The starting design was a nanobody set against Cmr5, a bacterial protein associated with type III-B CRISPR systems. Structures and binding changes alike were computed for each variant, not measured.

Target sequence: MKTRDQVRAERANALVTALKPETLEEYVGELRELPAMVVQSGIGPTLAFFKARSGPVRSTLYDHLSSWVCEIVFAEPKGDLLTLVMANPASKLMRAQEEALSLAAWLRRFAEARDPKARKS

Starting nanobody: QVQLQESGGGLVQAGGSLRLSCAASGHGIQYLAVGWFRQAPGKEREFVGAISGSSGSTSYADSVKDRFTISRDNAKNTVYLEMNNLKPEDTAVYYCAASVSGFNTRLTVSSVDYWGQGTQVTVSS

Here is the predicted structure of the unmutated complex.
Amino acid sequence: MKTRDQVRAERANALVTALKPETLEEYVGELRELPAMVVQSGIGPTLAFFKARSGPVRSTLYDHLSSWVCEIVFAEPKGDLLTLVMANPASKLMRAQEEALSLAAWLRRFAEARDPKARKS
Amino acid sequence: QVQLQESGGGLVQAGGSLRLSCAASGHGIQYLAVGWFRQAPGKEREFVGAISGSSGSTSYADSVKDRFTISRDNAKNTVYLEMNNLKPEDTAVYYCAASVSGFNTRLTVSSVDYWGQGTQVTVSS
């Protein structure tokens, strides 16, 4: 039986290993800023920022967080995280935030490990 | 690095059926959105359908809905396109496509990260 954190790490590793090497530096940069954005603005405005400020890296990061959290917190594997966060009570938002940040930490560690340039910046 | 190889194209009569395969290597398809685009002579490449690696859900273009079915076999790392009741307007080069997002099955040309080489499907009347 794997722990939740082990399953989370496996998902993060799989997601990162599919990324093209040239996107890793920008991907890490977005992940580096994510916790502060959530603290300052909350999970909802942070997700809206990622979804609205288009670009392939931000869209990919949004989808990585959305697919995991929708599945784990909301039991809605086909759902959209911003939509679910806006439609649910505060207790679910806190769990969604915690789970998103936990996955993001693993995503960052794996992305940094795969690109020496990302670690230097 | 993900590599995609299509197979199964060919000539088929209108009303017939054909199955295309897309074998992936370099990464497991369970964490990718994998699907199909097609390009007819003189036309732009258009979305046909895709399957999500994370949820297993599918999306299809309206023109092929109820005639085409996408499935996957994770053990073979392969995605299939079953095409039924084929029409001459289905004639095109069919491309396997993959996105690293894994969740969004409504792919666009710009959201695709990896392309196959294409396989020709010709439907005669």

Residues are numbered sequentially along each chain, without an antibody numbering scheme. All three of the binder's recognition loops (CDRs) met the target. CDR1 lay against helical residues Arg11, Ala14, Thr17 and Ala18, and CDR2 against loop residues Pro77 and Lys78. CDR3 stretched from the target's Ala18 to Lys20 segment, across Asp63, His64 and Ser67, to that same loop.

## Mutant 1

The mutation was alanine 33 to serine, at a CDR1 position without steady target contact. Its predicted effect on binding was a large reduction, and no reliable complex emerged. Target contacts did not explain this.

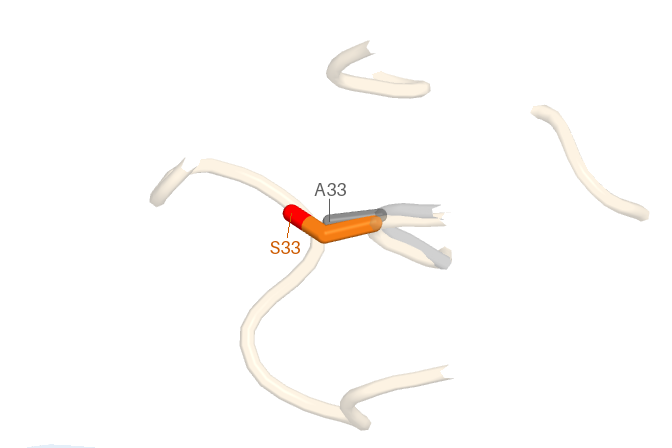
Alanine 33 to serine, with the old side chain gray and the new one orange; target residues, blue in close-ups, are too distant to appear. Each close-up shows one of several predicted models, with close polar atoms joined by dashes; the text counts only contacts that most of the models share.

## Mutant 2

CDR1 tyrosine 31, which rested on target Arg11 and Ala14, was changed to glutamine. Predicted binding went down sharply, leaving the binder's placement uncertain. An amide probably could not replace the ring's broad packing surface.

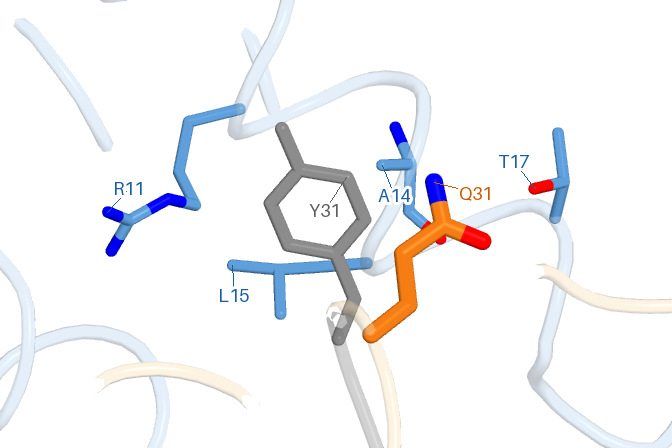
Tyrosine 31 to glutamine on the earlier pose, with target Arg11, Ala14, Leu15 and Thr17.

## Mutant 3

Tyrosine 31 to lysine replaced the same ring over target Arg11 and Ala14. Introducing it greatly decreased predicted affinity, again without a dependable pose. Besides removing the ring, lysine may have been repelled by Arg11.

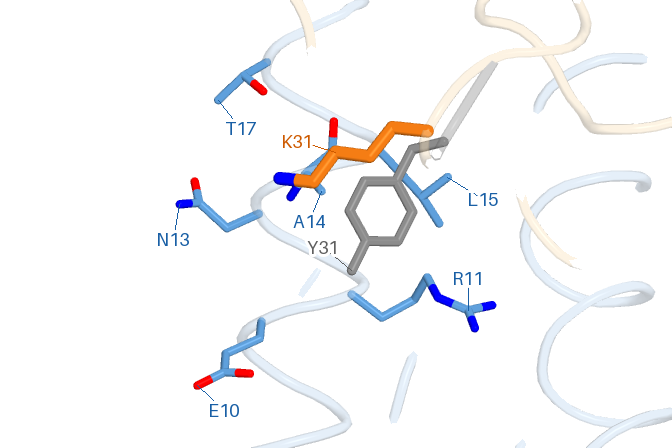
Tyrosine 31 to lysine on the earlier pose, near target Glu10, Arg11, Ala14 and Leu15.

## Mutant 4

CDR2 serine 54, which had no lasting target contact, became tryptophan. This was expected to weaken the complex greatly, and no convincing arrangement was found. The rigid indole may have fitted poorly among the charged target residues nearby.

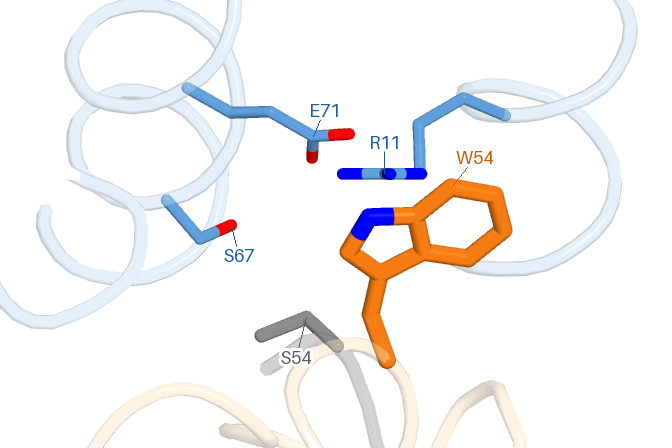
Serine 54 to tryptophan on the earlier pose, with target Arg11, Ser67 and Glu71.

## Mutant 5

This mutant combined serine 54 to lysine and serine 57 to tyrosine in CDR2 with phenylalanine 103 to leucine and aspartate 113 to glutamine in CDR3. Ser54 had been free of steady contacts, Ser57 touched target Lys78, Phe103 covered target Ser67 and Pro77 to Gly79, and Asp113 made a backbone hydrogen bond to target Lys20. The set appeared to impair modelled binding severely. With no trustworthy pose, no single mutation could be blamed.

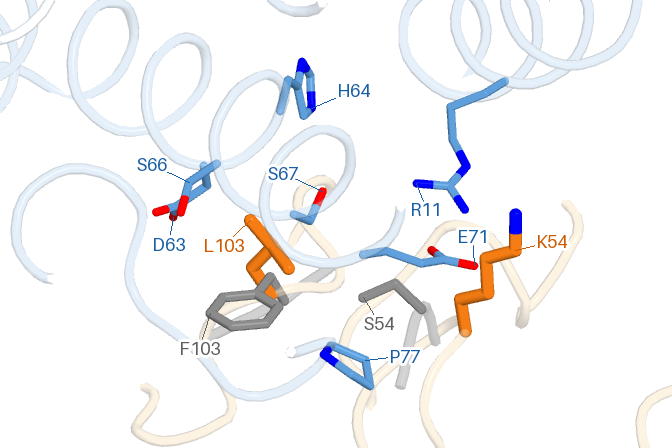
Phenylalanine 103 to leucine and serine 54 to lysine on the earlier pose, near target Arg11, Asp63, Ser67 and Glu71.

## Mutant 6

Serine 54 to aspartate and serine 57 to valine accompanied two CDR3 mutations, valine 100 to tyrosine and tyrosine 114 to arginine. Of the serines, only Ser57 touched the target, at Lys78. Val100 sat on target Ala18 and Leu19 with a backbone hydrogen bond to His64, while Tyr114 bonded to the target's Ala18 backbone and leaned on Lys20.

The predicted effect was a large reduction in binding, with the pose unresolved. Crowding at position 100 or a positive charge beside target Lys20 were possible causes, neither tested alone.

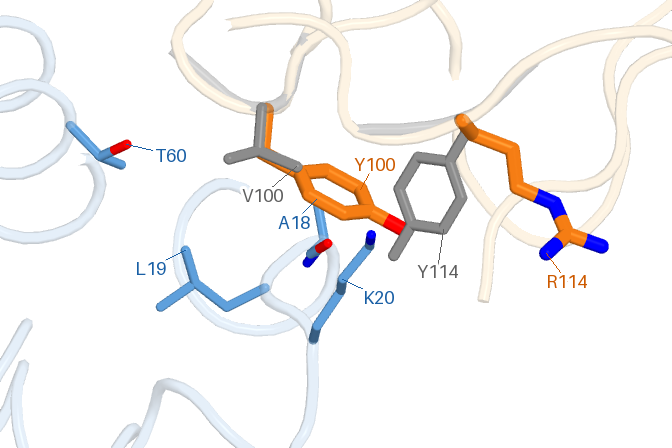
Valine 100 to tyrosine and tyrosine 114 to arginine on the earlier pose, with target Ala18, Leu19, Lys20 and Thr60.

## Mutant 7

Tyrosine 31 to proline removed the side chain packed against target Arg11 and Ala14. Predicted binding fell steeply, and the binder could not be placed reliably. Proline restricts the backbone, but lost aromatic packing would account for all three results here.

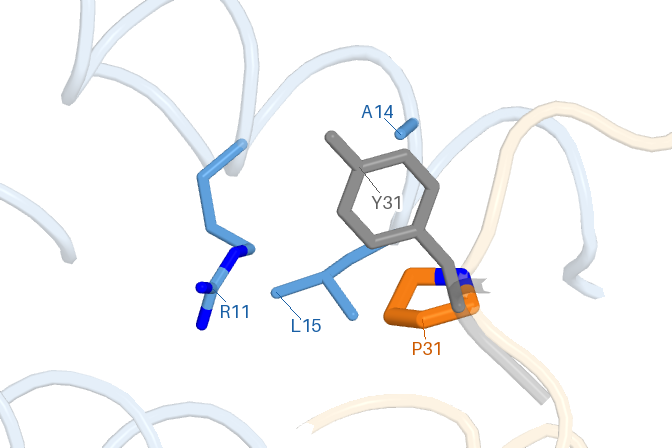
Tyrosine 31 to proline on the earlier pose, with target Arg11, Ala14 and Leu15.

## Mutant 8

Serine 55 to valine and serine 57 to aspartate altered CDR2, where Ser55 touched target Pro77 and Lys78, and Ser57 touched Lys78. Introducing the pair increased predicted affinity, making this the running best.

Both positions kept their partners, and binder Ser101 gained a hydrogen bond to target Thr60. Valine plausibly offered more nonpolar surface to Pro77 while aspartate complemented the charge of Lys78, although their contributions were not separated.

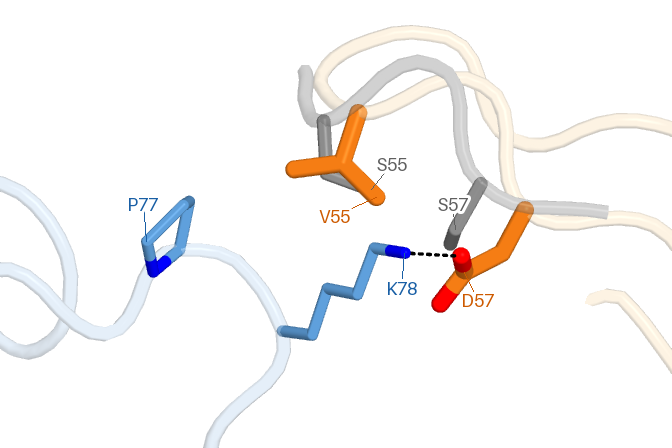
Serine 55 to valine and serine 57 to aspartate, with target Pro77 and Lys78.

## Mutant 9

Phenylalanine 103, now lying against target Asp63, Lys78 and Gly79, became glutamine. This was expected to strengthen the complex and was carried forward. Gln103 packed against target Asp63 and Ser67, polar surroundings that probably suited a flexible amide better than a phenyl ring.

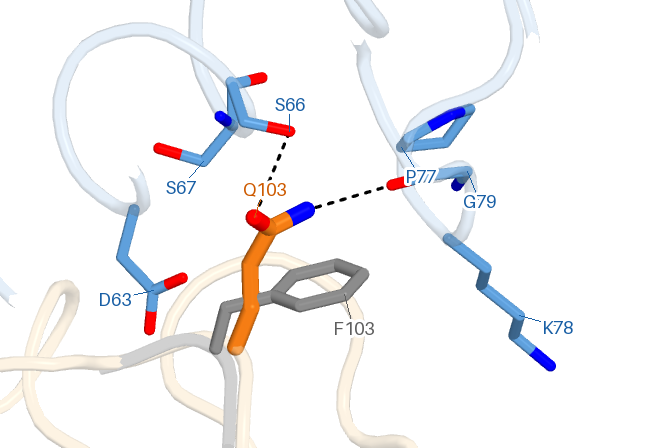
Phenylalanine 103 to glutamine, with target Asp63, Ser67, Lys78 and Gly79.

## Mutant 10

Serine 54, still without a steady partner, was changed to arginine. The mutation appeared to improve modelled binding and joined the running best.

Arg54 packed on target Glu71 and formed a salt bridge with it, which apparently outweighed the like charge of nearby target Arg11. Tryptophan could not have supplied that pairing. Lysine might have, but had been tried only alongside other mutations.

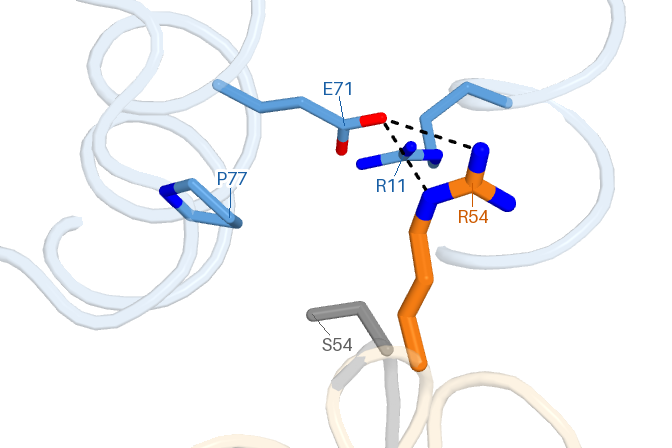
Serine 54 to arginine, with target Arg11, Glu71 and Pro77.

## Mutant 11

The mutations were histidine 27 to tryptophan in CDR1, and valine 100 to tryptophan, serine 101 to glutamine and glycine 102 to histidine in CDR3. His27 had packed and hydrogen-bonded at target Thr17 and Ala18, also bonding to the Ala14 backbone. The CDR3 trio had contacted target Ala18 and Leu19 and hydrogen-bonded to Thr60, Asp63 and His64.

The predicted effect on binding was a large reduction, with no credible pose. Every replacement was larger, so together they may have overfilled a close-fitting interface.

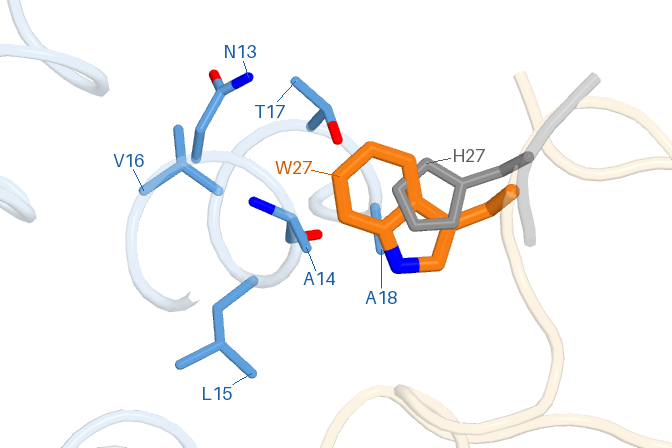
Histidine 27 to tryptophan on the earlier pose, with target Ala14, Thr17 and Ala18.

## Mutant 12

Arginine 106 to glycine removed a CDR3 side chain lacking any persistent target contact. Predicted binding stayed about the same, and the mutation was not kept. Glycine likewise found no partner, suggesting that this position contributed little.

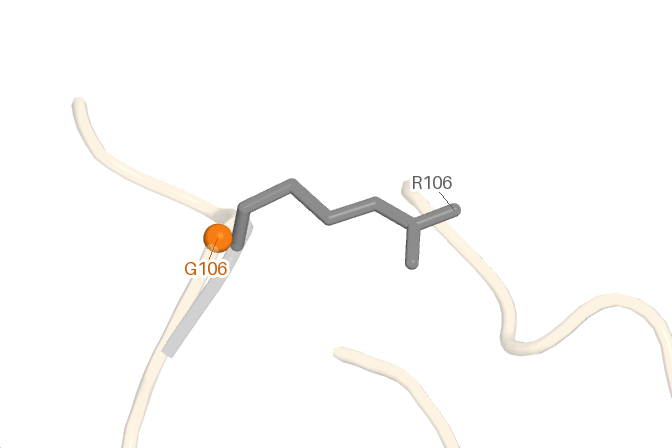
Arginine 106 to glycine, with no target residue near enough to draw.

## Mutant 13

Serine 101 to threonine was paired with asparagine 104 to threonine in CDR3. Ser101 bonded to target Thr60 and touched Asp63, which Asn104 only grazed. Introducing both decreased predicted affinity, so the running best stood.

Thr101 retained its contacts, Thr104 had none, and binder Val100 lost its backbone bond to target His64. Either branched side chain might have shifted the loop.

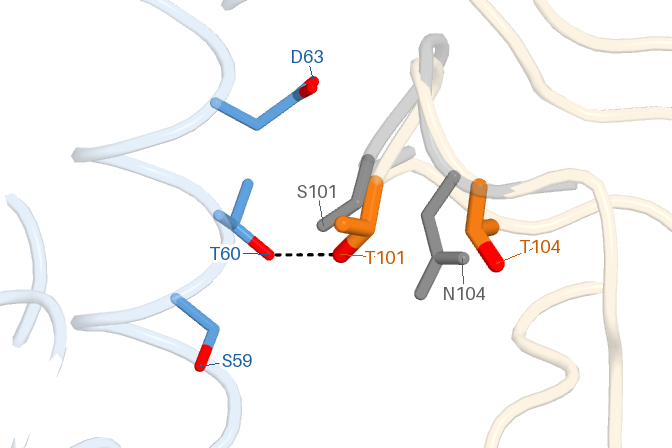
Serine 101 and asparagine 104, each to threonine, with target Ser59, Thr60 and Asp63.

## Mutant 14

This mutant carried glycine 102 to serine and glutamine 103 to histidine. Both original residues made backbone hydrogen bonds to target Asp63, and Gln103 also packed on Asp63 and Ser67. The pair was expected to weaken the complex greatly and was dropped.

The backbone bonds survived, and His103 touched target Ser67 and Lys78 and bonded to the Pro77 and Gly79 backbone. However, binder Tyr31 lost a hydrogen bond to target Arg11 and its packing on Leu15. Local contacts may therefore have come at the expense of the fit elsewhere.

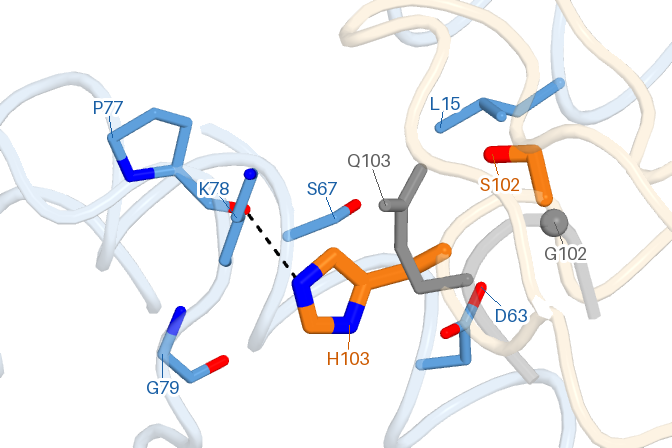
Glutamine 103 to histidine and glycine 102 to serine, with target Asp63, Ser67 and Pro77 to Gly79.

## Mutant 15

Alanine 33 to serine was repeated on the running best, where the alanine still had no steady target contact. It appeared to impair modelled binding and was set aside. Serine gained no partner, so the contacts again offered no explanation.

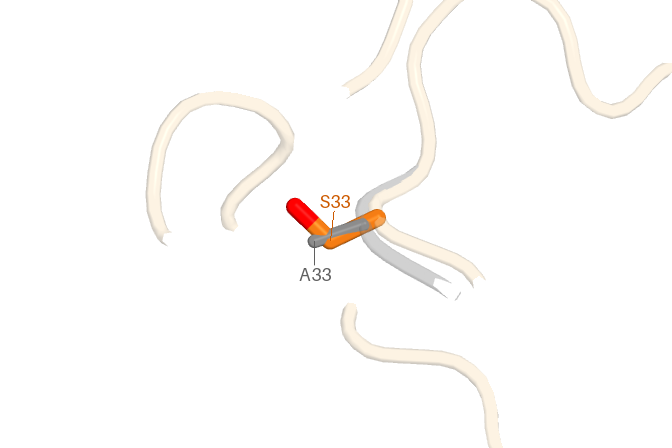
Alanine 33 to serine, with no target residue in range.

## Mutant 16

Glutamine 30 to glutamate and alanine 33 to serine in CDR1 were combined with glycine 53 to tryptophan in CDR2 and threonine 105 to leucine in CDR3. None of these positions consistently touched the target. The predicted effect on binding was an improvement, and all four were carried forward.

The new residues made no steady contacts either, while binder His27 lost its bond to target Thr17 and binder Arg54 its packing on target Glu71. The contacts did not explain the gain. Loop shape may have changed, but no mutation could be credited individually, least of all Ser33, which had twice been unfavorable alone.

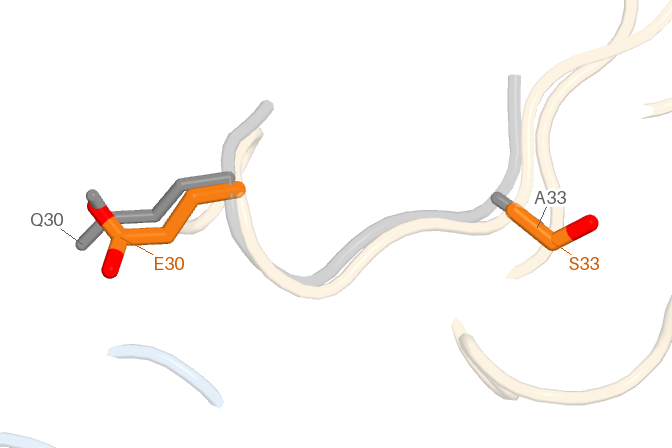
Glutamine 30 to glutamate and alanine 33 to serine, with no target residue close enough to show.

## Mutant 17

Aspartate 113 to glycine and tyrosine 114 to serine shortened two CDR3 side chains. Asp113 only brushed target Lys20, whereas Tyr114 packed on it and bonded to the target's Ala18 backbone. Predicted binding dropped sharply, with no dependable pose. Losing the tyrosine was the likelier cause, though glycine may also have loosened the loop.

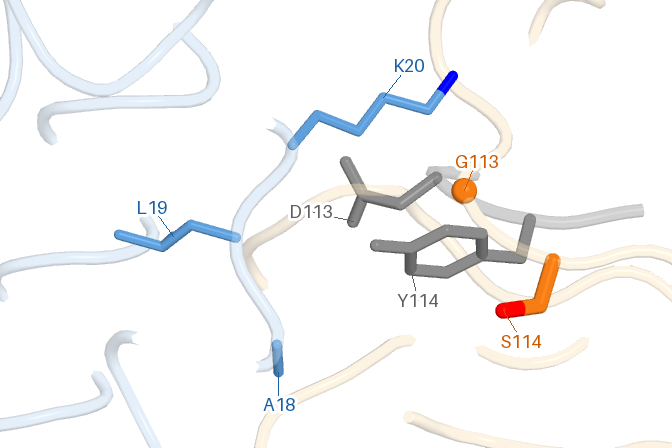
Tyrosine 114 to serine and aspartate 113 to glycine on the earlier pose, with target Ala18, Leu19 and Lys20.

## The resulting design

Mutant 16 was the overall best, with a confidently modelled interface and predicted binding far above the start. It carried Glu30, Ser33, Trp53, Arg54, Val55, Asp57, Gln103 and Leu105.

Final sequence: QVQLQESGGGLVQAGGSLRLSCAASGHGIEYLSVGWFRQAPGKEREFVGAISWRVGDTSYADSVKDRFTISRDNAKNTVYLEMNNLKPEDTAVYYCAASVSGQNLRLTVSSVDYWGQGTQVTVSS

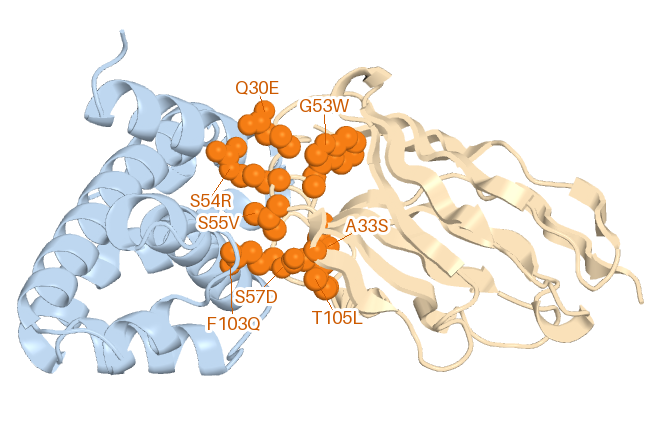
The final complex, with the target pale blue, the binder pale orange and side chains that differ from the start as orange spheres.

## What the predictions favored

On the helix carrying target Arg11, Ala14 and Leu15, the predictions favored binder Tyr31, which packed on all three and hydrogen-bonded to Arg11. Binder His27 and Tyr114 continued this surface over target Thr17, Ala18 and Lys20, although neither was mutated alone.

In CDR2, they favored complementary charges, with Arg54 paired to target Glu71 and Asp57 to target Lys78 in the final complex, and a compact nonpolar Val55 against target Pro77. In CDR3, they favored keeping small Val100, Ser101 and Gly102 against target Ala18, Leu19, Thr60, Asp63 and His64. Polar Gln103 followed, finally bonding to target Asp63 and the Pro77 and Gly79 backbone.

The predictions argued against glutamine, lysine or proline at binder position 31, tryptophan at 54, and serine at 33 on its own. On evidence from combined mutations only, they also disfavored enlarging positions 100 to 102 or replacing Tyr114.